The starting design is a 91-residue helical minibinder that rests its second and third helices against a helix-hairpin-helix domain-containing protein from Actinomycetota. All structures and binding changes here come from computational prediction rather than experiment.

Target: MKKPKKSNQDLDISQAELDRYESLDREWREYGISAPARRALVDAKLYKVSDLRKISQSDLEDLHGMGKSAVARLKVLMNAKKIKFLP

Starting binder: SRRERRKAFLEALFAEIEKEQKVVLNDEKTDELIEALADDDEDDDEVVEGLAILFHVVREQAKEAGLEPIPKDEFVARVKEAAARVRARLQ

Predicted starting complex, target first:
Amino acid sequence: MKKPKKSNQDLDISQAELDRYESLDREWREYGISAPARRALVDAKLYKVSDLRKISQSDLEDLHGMGKSAVARLKVLMNAKKIKFLP
Amino acid sequence: SRRERRKAFLEALFAEIEKEQKVVLNDEKTDELIEALADDDEDDDEVVEGLAILFHVVREQAKEAGLEPIPKDEFVARVKEAAARVRARLQ
């Protein structure tokens, strides 16, 4: 069934939520991570490169909005910082 | 093909950066990044702009060697200059 229109009640992201992402994704912005990938990381409670120790590679790859180039960029960054995914 | 040309361009660019910046960019994770970028829909200029992340690799390697890295803006400018040289060489 196709949704005919969106209403204010159907909007997924409020200004308060947008402000929340911006307050939490600063480090990812500095690394040039794409907006969809930054939202995926924040939703998973991952705010900095060292937090990637808390997630397996397969779980990271499965996050909604996490594309292959974003994962590859994160892996290069992790390797440089000697940070490893959860086994 | 366009993918093959982009991959060849990125391989040459990473080698140029490695030589000019005296960094190691020839590991498995870097190869995976080149493959992922070769498949990406972004245009060539957007791909080069996204290589600013390599500044953080350079910075970490300089830190381990007890050296001061060049400023990020200078690094980005040098990557763009290297990209132009590589494009000219491969044309």

Binder Leu33, Ile53, His56 and Val57 lie along a strip formed by target Tyr31, Ala72, Arg73, Val76, Leu77 and Ala80, with acidic binder residues meeting target lysines around it. Every substitution is in the binder, and each mutant is compared with the reference, the best design so far.

## Positions 32 and 64

Glu32 in helix 2 forms a salt bridge with target Lys75, and Glu64 in a loop forms another with target Lys82. What do Glu32Asp and Glu64Thr do?

Computed binding goes down. Both bridges vanish, probably because aspartate is too short and threonine is uncharged.

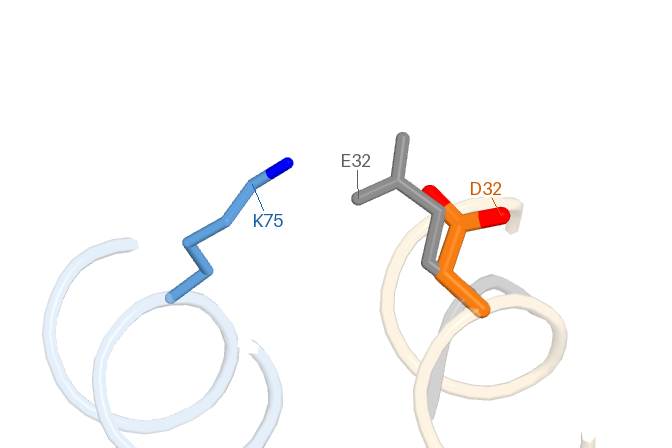
Glu32Asp with target Lys75; close-ups show old side chains in gray, new ones in orange and target residues in blue. Dashes in these pictures mark polar contacts in a single prediction; the text counts only contacts that most of the models share.

## Positions 37 and 60

Leu37 grazes target Ser69 and Arg73, while Glu60 in helix 3 lies against target Ala80 and pairs with Lys81. How do Leu37Val and Glu60Leu fare?

They are predicted to weaken binding greatly. Val37 stays marginal, and Leu60 keeps the packing without the salt bridge, suggesting that charge matters here.

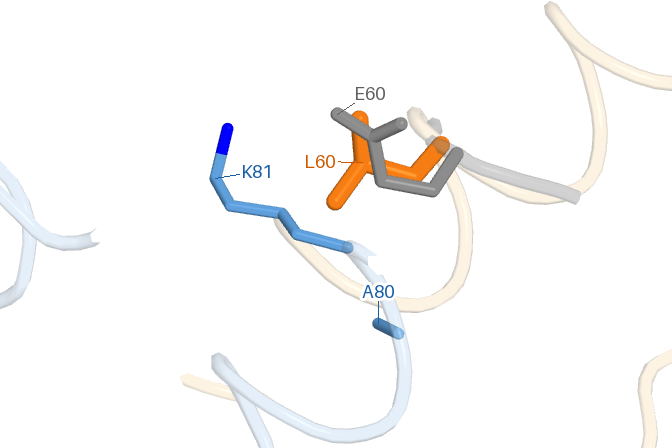
Glu60Leu with target Ala80 and Lys81.

## Positions 37 and 60 again

What if the same peripheral leucine and Lys81-bound glutamate undergo Leu37Tyr and Glu60Gln?

Computed binding falls steeply. Tyr37 gains a hydrogen bond to target Arg73, but neutral Gln60 loses the salt bridge, which may outweigh it.

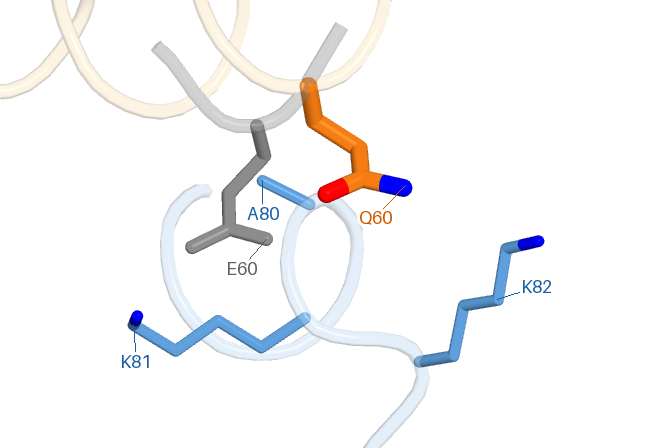
Glu60Gln with target Ala80, Lys81 and Lys82.

## Positions 32 and 60

Do Glu32Gln and Glu60Thr help where the glutamates pair with target Lys75 and Lys81?

The mutant is predicted to destabilize the complex. Gln32 hydrogen-bonds to target Lys75 and Thr60 makes only faint contact, apparently poor replacements for charge pairs.

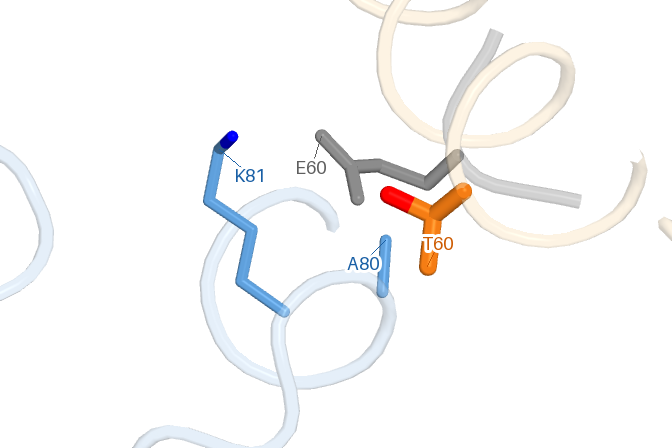
Glu60Thr with target Ala80 and Lys81.

## Positions 27 and 33

In helix 2, Asp27 hydrogen-bonds to target Asn79, and Leu33 covers target Ala72, Arg73 and Val76. What follows from Asp27Tyr and Leu33Tyr?

Predicted binding weakens. Tyr27 trades the hydrogen bond for packing, Tyr33 loses target Arg73, and the binder moves, perhaps to accommodate the rings.

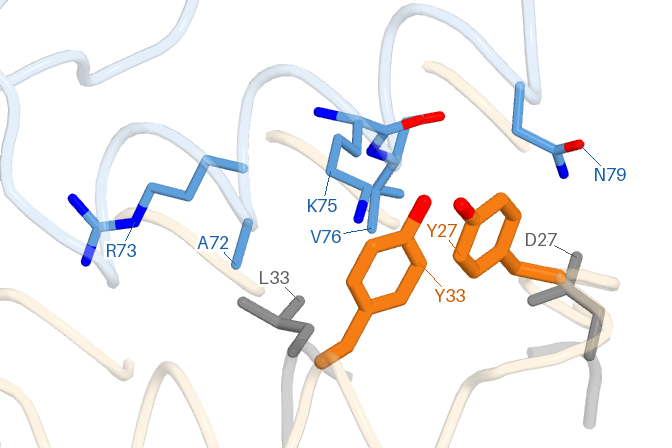
Leu33Tyr and Asp27Tyr with target Ala72, Arg73, Lys75, Val76 and Asn79.

## Positions 29 and 53

Lys29 in helix 2 lies along target Lys75, Val76 and Asn79, and Ile53 in helix 3 meets target Arg73. How about Lys29Ala and Ile53Leu?

Computed binding goes up, and this mutant becomes the reference. Ala29 removes a positive charge beside target Lys75, while Leu53 also reaches target Tyr31 and Leu77. Either could explain the gain.

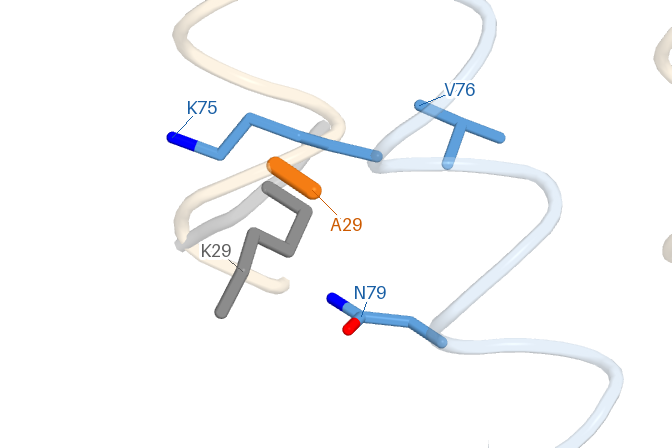
Lys29Ala with target Lys75, Val76 and Asn79.

## Positions 21 and 54

Gln21 in helix 1 has no lasting contact with the target, and Leu54 in helix 3 brushes target Val76. Do Gln21Phe and Leu54Ile matter?

They are predicted to weaken binding. The contacts are essentially unchanged and offer no explanation.

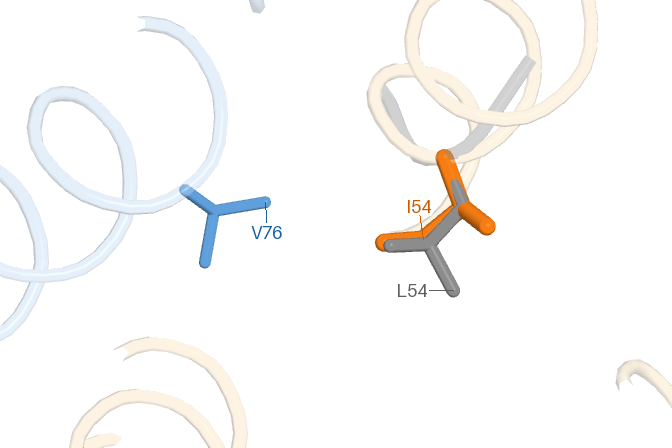
Leu54Ile with target Val76.

## Positions 32 and 37

Glu32 still pairs with target Lys75, and Leu37 skims target Ser69 and Arg73. What comes of Glu32Lys and Leu37Phe?

Computed binding drops sharply. Phe37 makes fuller contact, but Lys32 probably repels target Lys75. The binder repositions, and Ala29 loses its contacts.

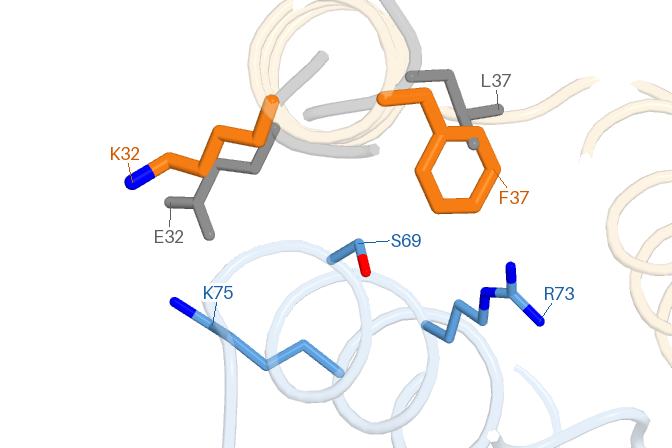
Leu37Phe and Glu32Lys with target Ser69, Arg73 and Lys75.

## Positions 60 and 64

These glutamates bridge to target Lys81 and Lys82. What is the effect of Glu60Lys and Glu64Asp?

The pair is predicted to destabilize the complex. Both bridges break, presumably because Lys60 has the opposite charge and Asp64 lacks the reach.

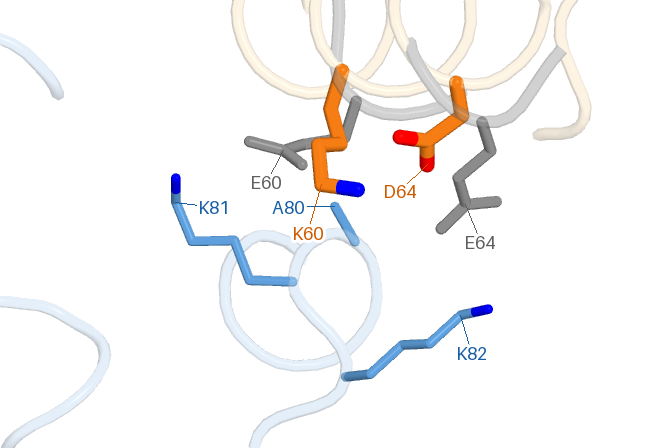
Glu60Lys and Glu64Asp with target Ala80, Lys81 and Lys82.

## Positions 53 and 54

Leu53 sits against target Tyr31, Arg73 and Leu77, while Leu54 just reaches target Val76. How does Leu53Phe do alongside Leu54Ile?

The combination is predicted to strengthen binding, and both carry forward into the reference. Phe53 extends to target Val76, plausibly covering more nonpolar surface. Ile54 has no persistent contact, though its contribution is not isolated.

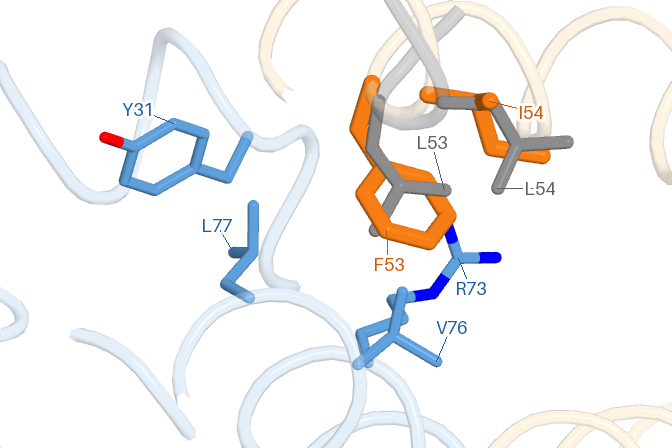
Leu53Phe and Leu54Ile with target Tyr31, Arg73, Val76 and Leu77.

## Positions 56 and 60

His56 rests on target Tyr31, and Glu60 pairs with target Lys81. Where do His56Ile and Glu60Tyr lead?

Computed binding goes down. Ile56 adds target Leu77, but Tyr60 replaces the salt bridge with a hydrogen bond and packing, possibly a losing exchange.

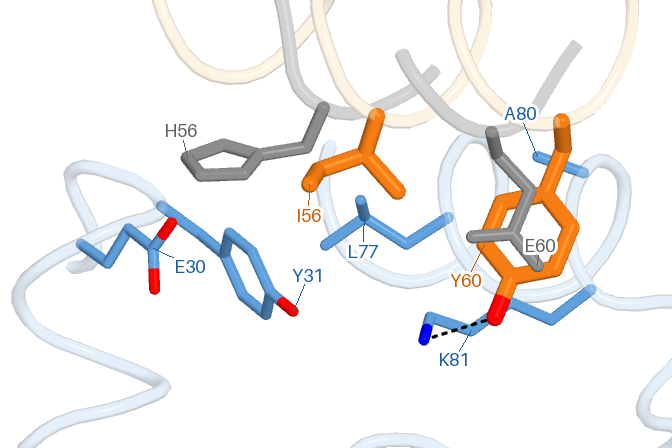
His56Ile and Glu60Tyr with target Glu30, Tyr31, Leu77, Ala80 and Lys81.

## Positions 33 and 57

Leu33 touches target Ala72, and Val57 touches target Ala80. What happens with Leu33Glu and Val57Ile?

Predicted binding weakens greatly. Ile57 keeps its contact, and Glu33 even forms a salt bridge with target Arg73. Burying a carboxylate beside target Val76 may cost more than that bridge returns.

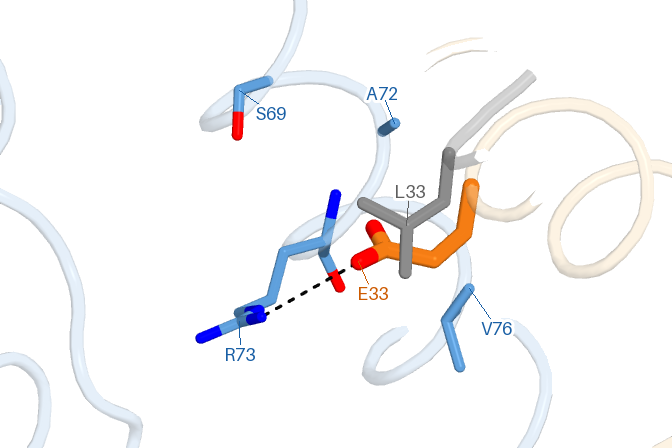
Leu33Glu with target Ser69, Ala72, Arg73 and Val76.

## Positions 29 and 53 again

Ala29 meets target Lys75 and Val76, and Phe53 spans target Tyr31, Arg73, Val76 and Leu77. What do Ala29Leu and Phe53Gly bring?

They are predicted to stabilize the complex, giving a new reference. Leu29 reaches target Asn79, while Gly53 makes almost no contact. The binder settles differently: Ile54 takes over the patch that Phe53 covered, and binder Glu42 pairs with target Arg73. Removing the ring may allow this fit, although the two substitutions cannot be separated.

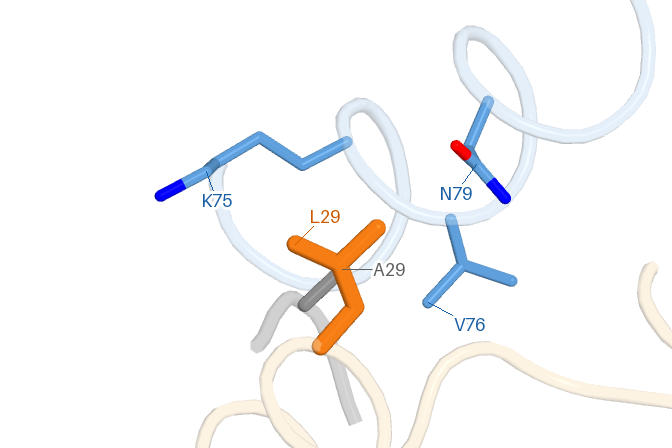
Ala29Leu with target Lys75, Val76 and Asn79.

## Positions 25 and 50

Leu25, in a loop, brushes target Val76, and Gly50 in helix 3 lies near target Glu30, Tyr31, Gly32 and Arg73. How do Leu25Lys and Gly50Gln compare?

Computed binding falls a long way. Gln50 hydrogen-bonds to target Arg73, but Lys25 makes no lasting contact and Leu29 loses target Val76. The added bulk at 50 may disturb the fit.

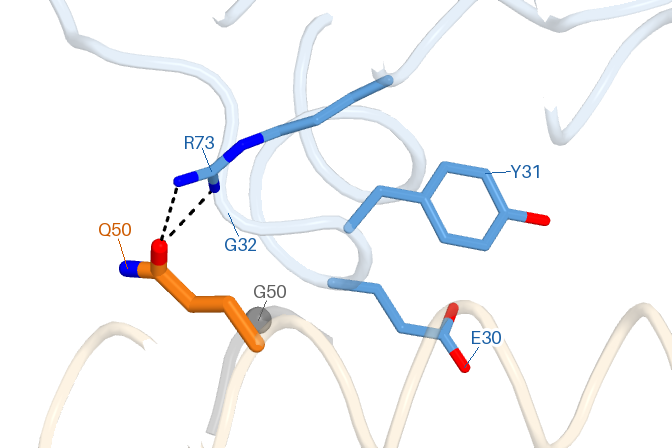
Gly50Gln with target Glu30, Tyr31, Gly32 and Arg73.

## Positions 29 and 49

Leu29 lies against target Lys75, Val76 and Asn79, and Glu49 grazes target Glu30. What results from Leu29Ile and Glu49Asp?

A large loss of binding is predicted. Ile29 keeps the same partners and Asp49 loses touch, while binder Ile54, Val57 and Val58 each give up some contact. Isoleucine's branching near the backbone may alter how the helices sit.

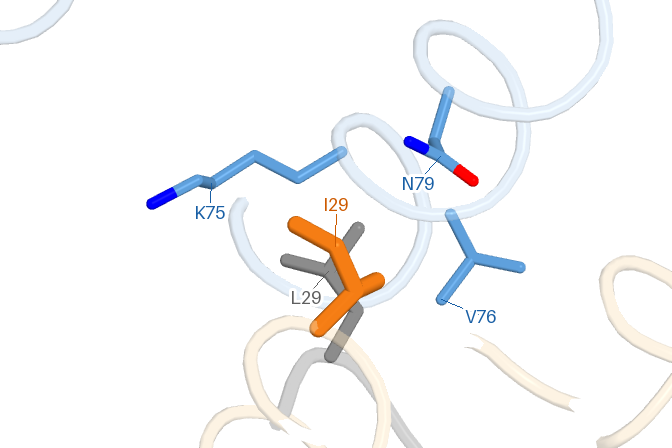
Leu29Ile with target Lys75, Val76 and Asn79.

## Positions 32 and 50

Glu32 pairs with target Lys75, and Gly50 sits near target Gly32. What about Glu32Trp and Gly50Asn?

They are predicted to destabilize the complex severely. Trp32 meets target Ala72 and Asn50 meets target Gly32, but the salt bridge goes and helix 3 loses some packing, both likely costs.

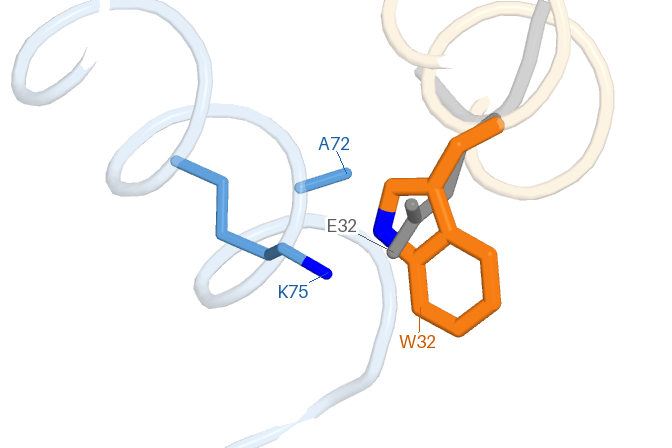
Glu32Trp with target Ala72 and Lys75.

## Positions 32 and 51

With Glu32 bridging to target Lys75 and Leu51 skimming target Arg73, what do Glu32Leu and Leu51Tyr do?

Computed binding goes down sharply. Leu32 lies against target Ala72 and Lys75, and Tyr51 finds no stable partner. Packing seems unable to replace the charge at 32.

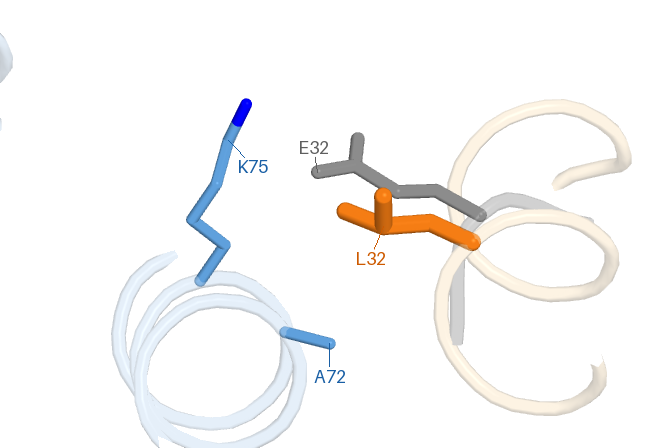
Glu32Leu with target Ala72 and Lys75.

## Positions 29 and 57

Leu29 contacts target Lys75, Val76 and Asn79, and Val57 now contacts target Tyr31, Leu77 and Lys81. How do Leu29Ile and Val57Ile turn out?

The mutant is predicted to weaken binding substantially. Ile29 retains its partners, while Ile57 loses target Lys81. Such modest changes hardly explain the drop, though each substitution has appeared in another heavy loss.

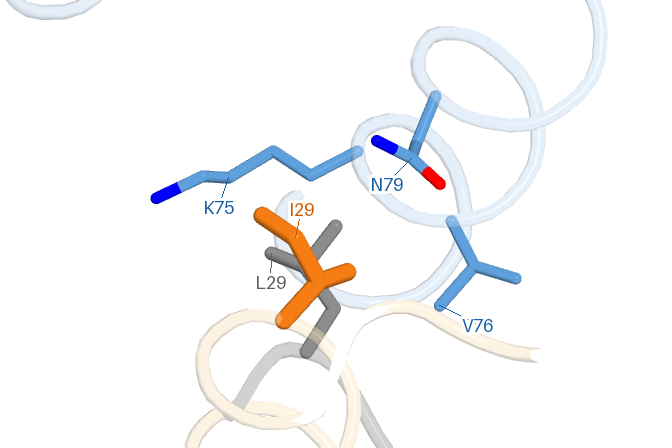
Leu29Ile with target Lys75, Val76 and Asn79.

## Positions 29 and 54

Leu29 and Ile54 both touch target Val76, and Ile54 also covers target Tyr31, Arg73 and Leu77. What follows from Leu29Asn and Ile54Leu?

Computed binding plunges. Asn29 loses target Asn79, Leu54 retains only a slight touch on target Val76, and the binder moves, stripping Val57 of its contacts. The fit appears to depend on side-chain shape.

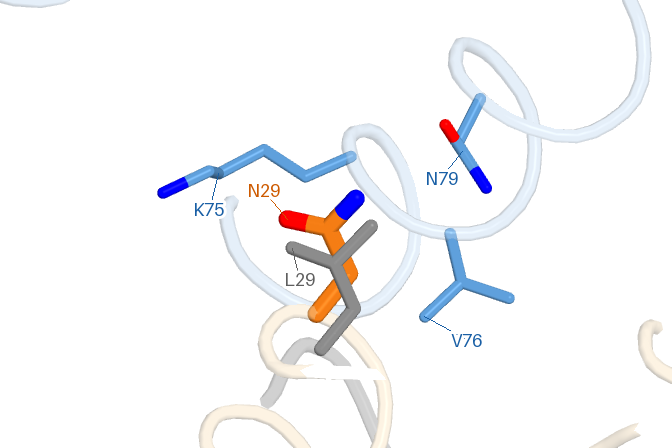
Leu29Asn with target Lys75, Val76 and Asn79.

## What the target asks for

The best design carries Lys29Leu, Ile53Gly and Leu54Ile relative to the start. It is predicted to bind far more strongly, with a confidently modelled interface.

Final binder: SRRERRKAFLEALFAEIEKEQKVVLNDELTDELIEALADDDEDDDEVVEGLAGIFHVVREQAKEAGLEPIPKDEFVARVKEAAARVRARLQ

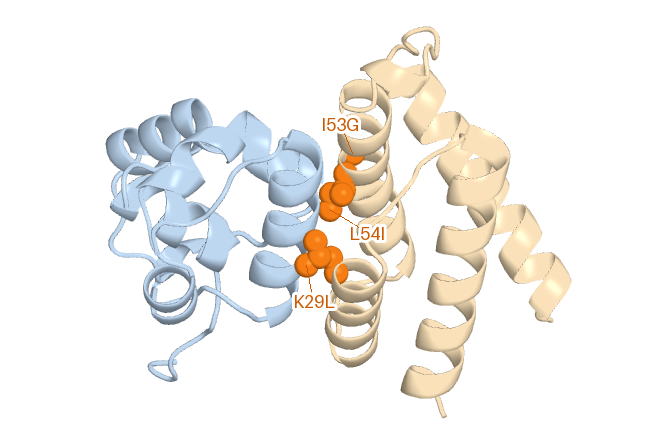
The final complex, with the target pale blue, the binder pale orange and side chains that differ from the start as orange spheres.

The predictions favor a nonpolar center. Binder Leu29 and Leu33 flank target Val76, Ile54 and Val57 cover target Tyr31 and Leu77, and Val58 and Gln61 meet target Ala80. This arrangement comes with glycine at binder positions 50 and 53, although phenylalanine at 53 suits the earlier placement.

Around that center, they favor complementary charges: binder Glu32 with target Lys75, Glu42 with target Arg73, and Lys72 with target Glu30. Binder Asp40 adds a hydrogen bond to target Ser69. Glu60 and Glu64 pair with target lysines in the earlier placement but are outside the final main contacts.

Substitutions come in pairs, so individual blame remains an inference. Still, the predictions argue against shortening, neutralizing or reversing binder Glu32, placing a charge or ring at 33, enlarging Gly50 or Val57, and replacing Leu29 with isoleucine or asparagine.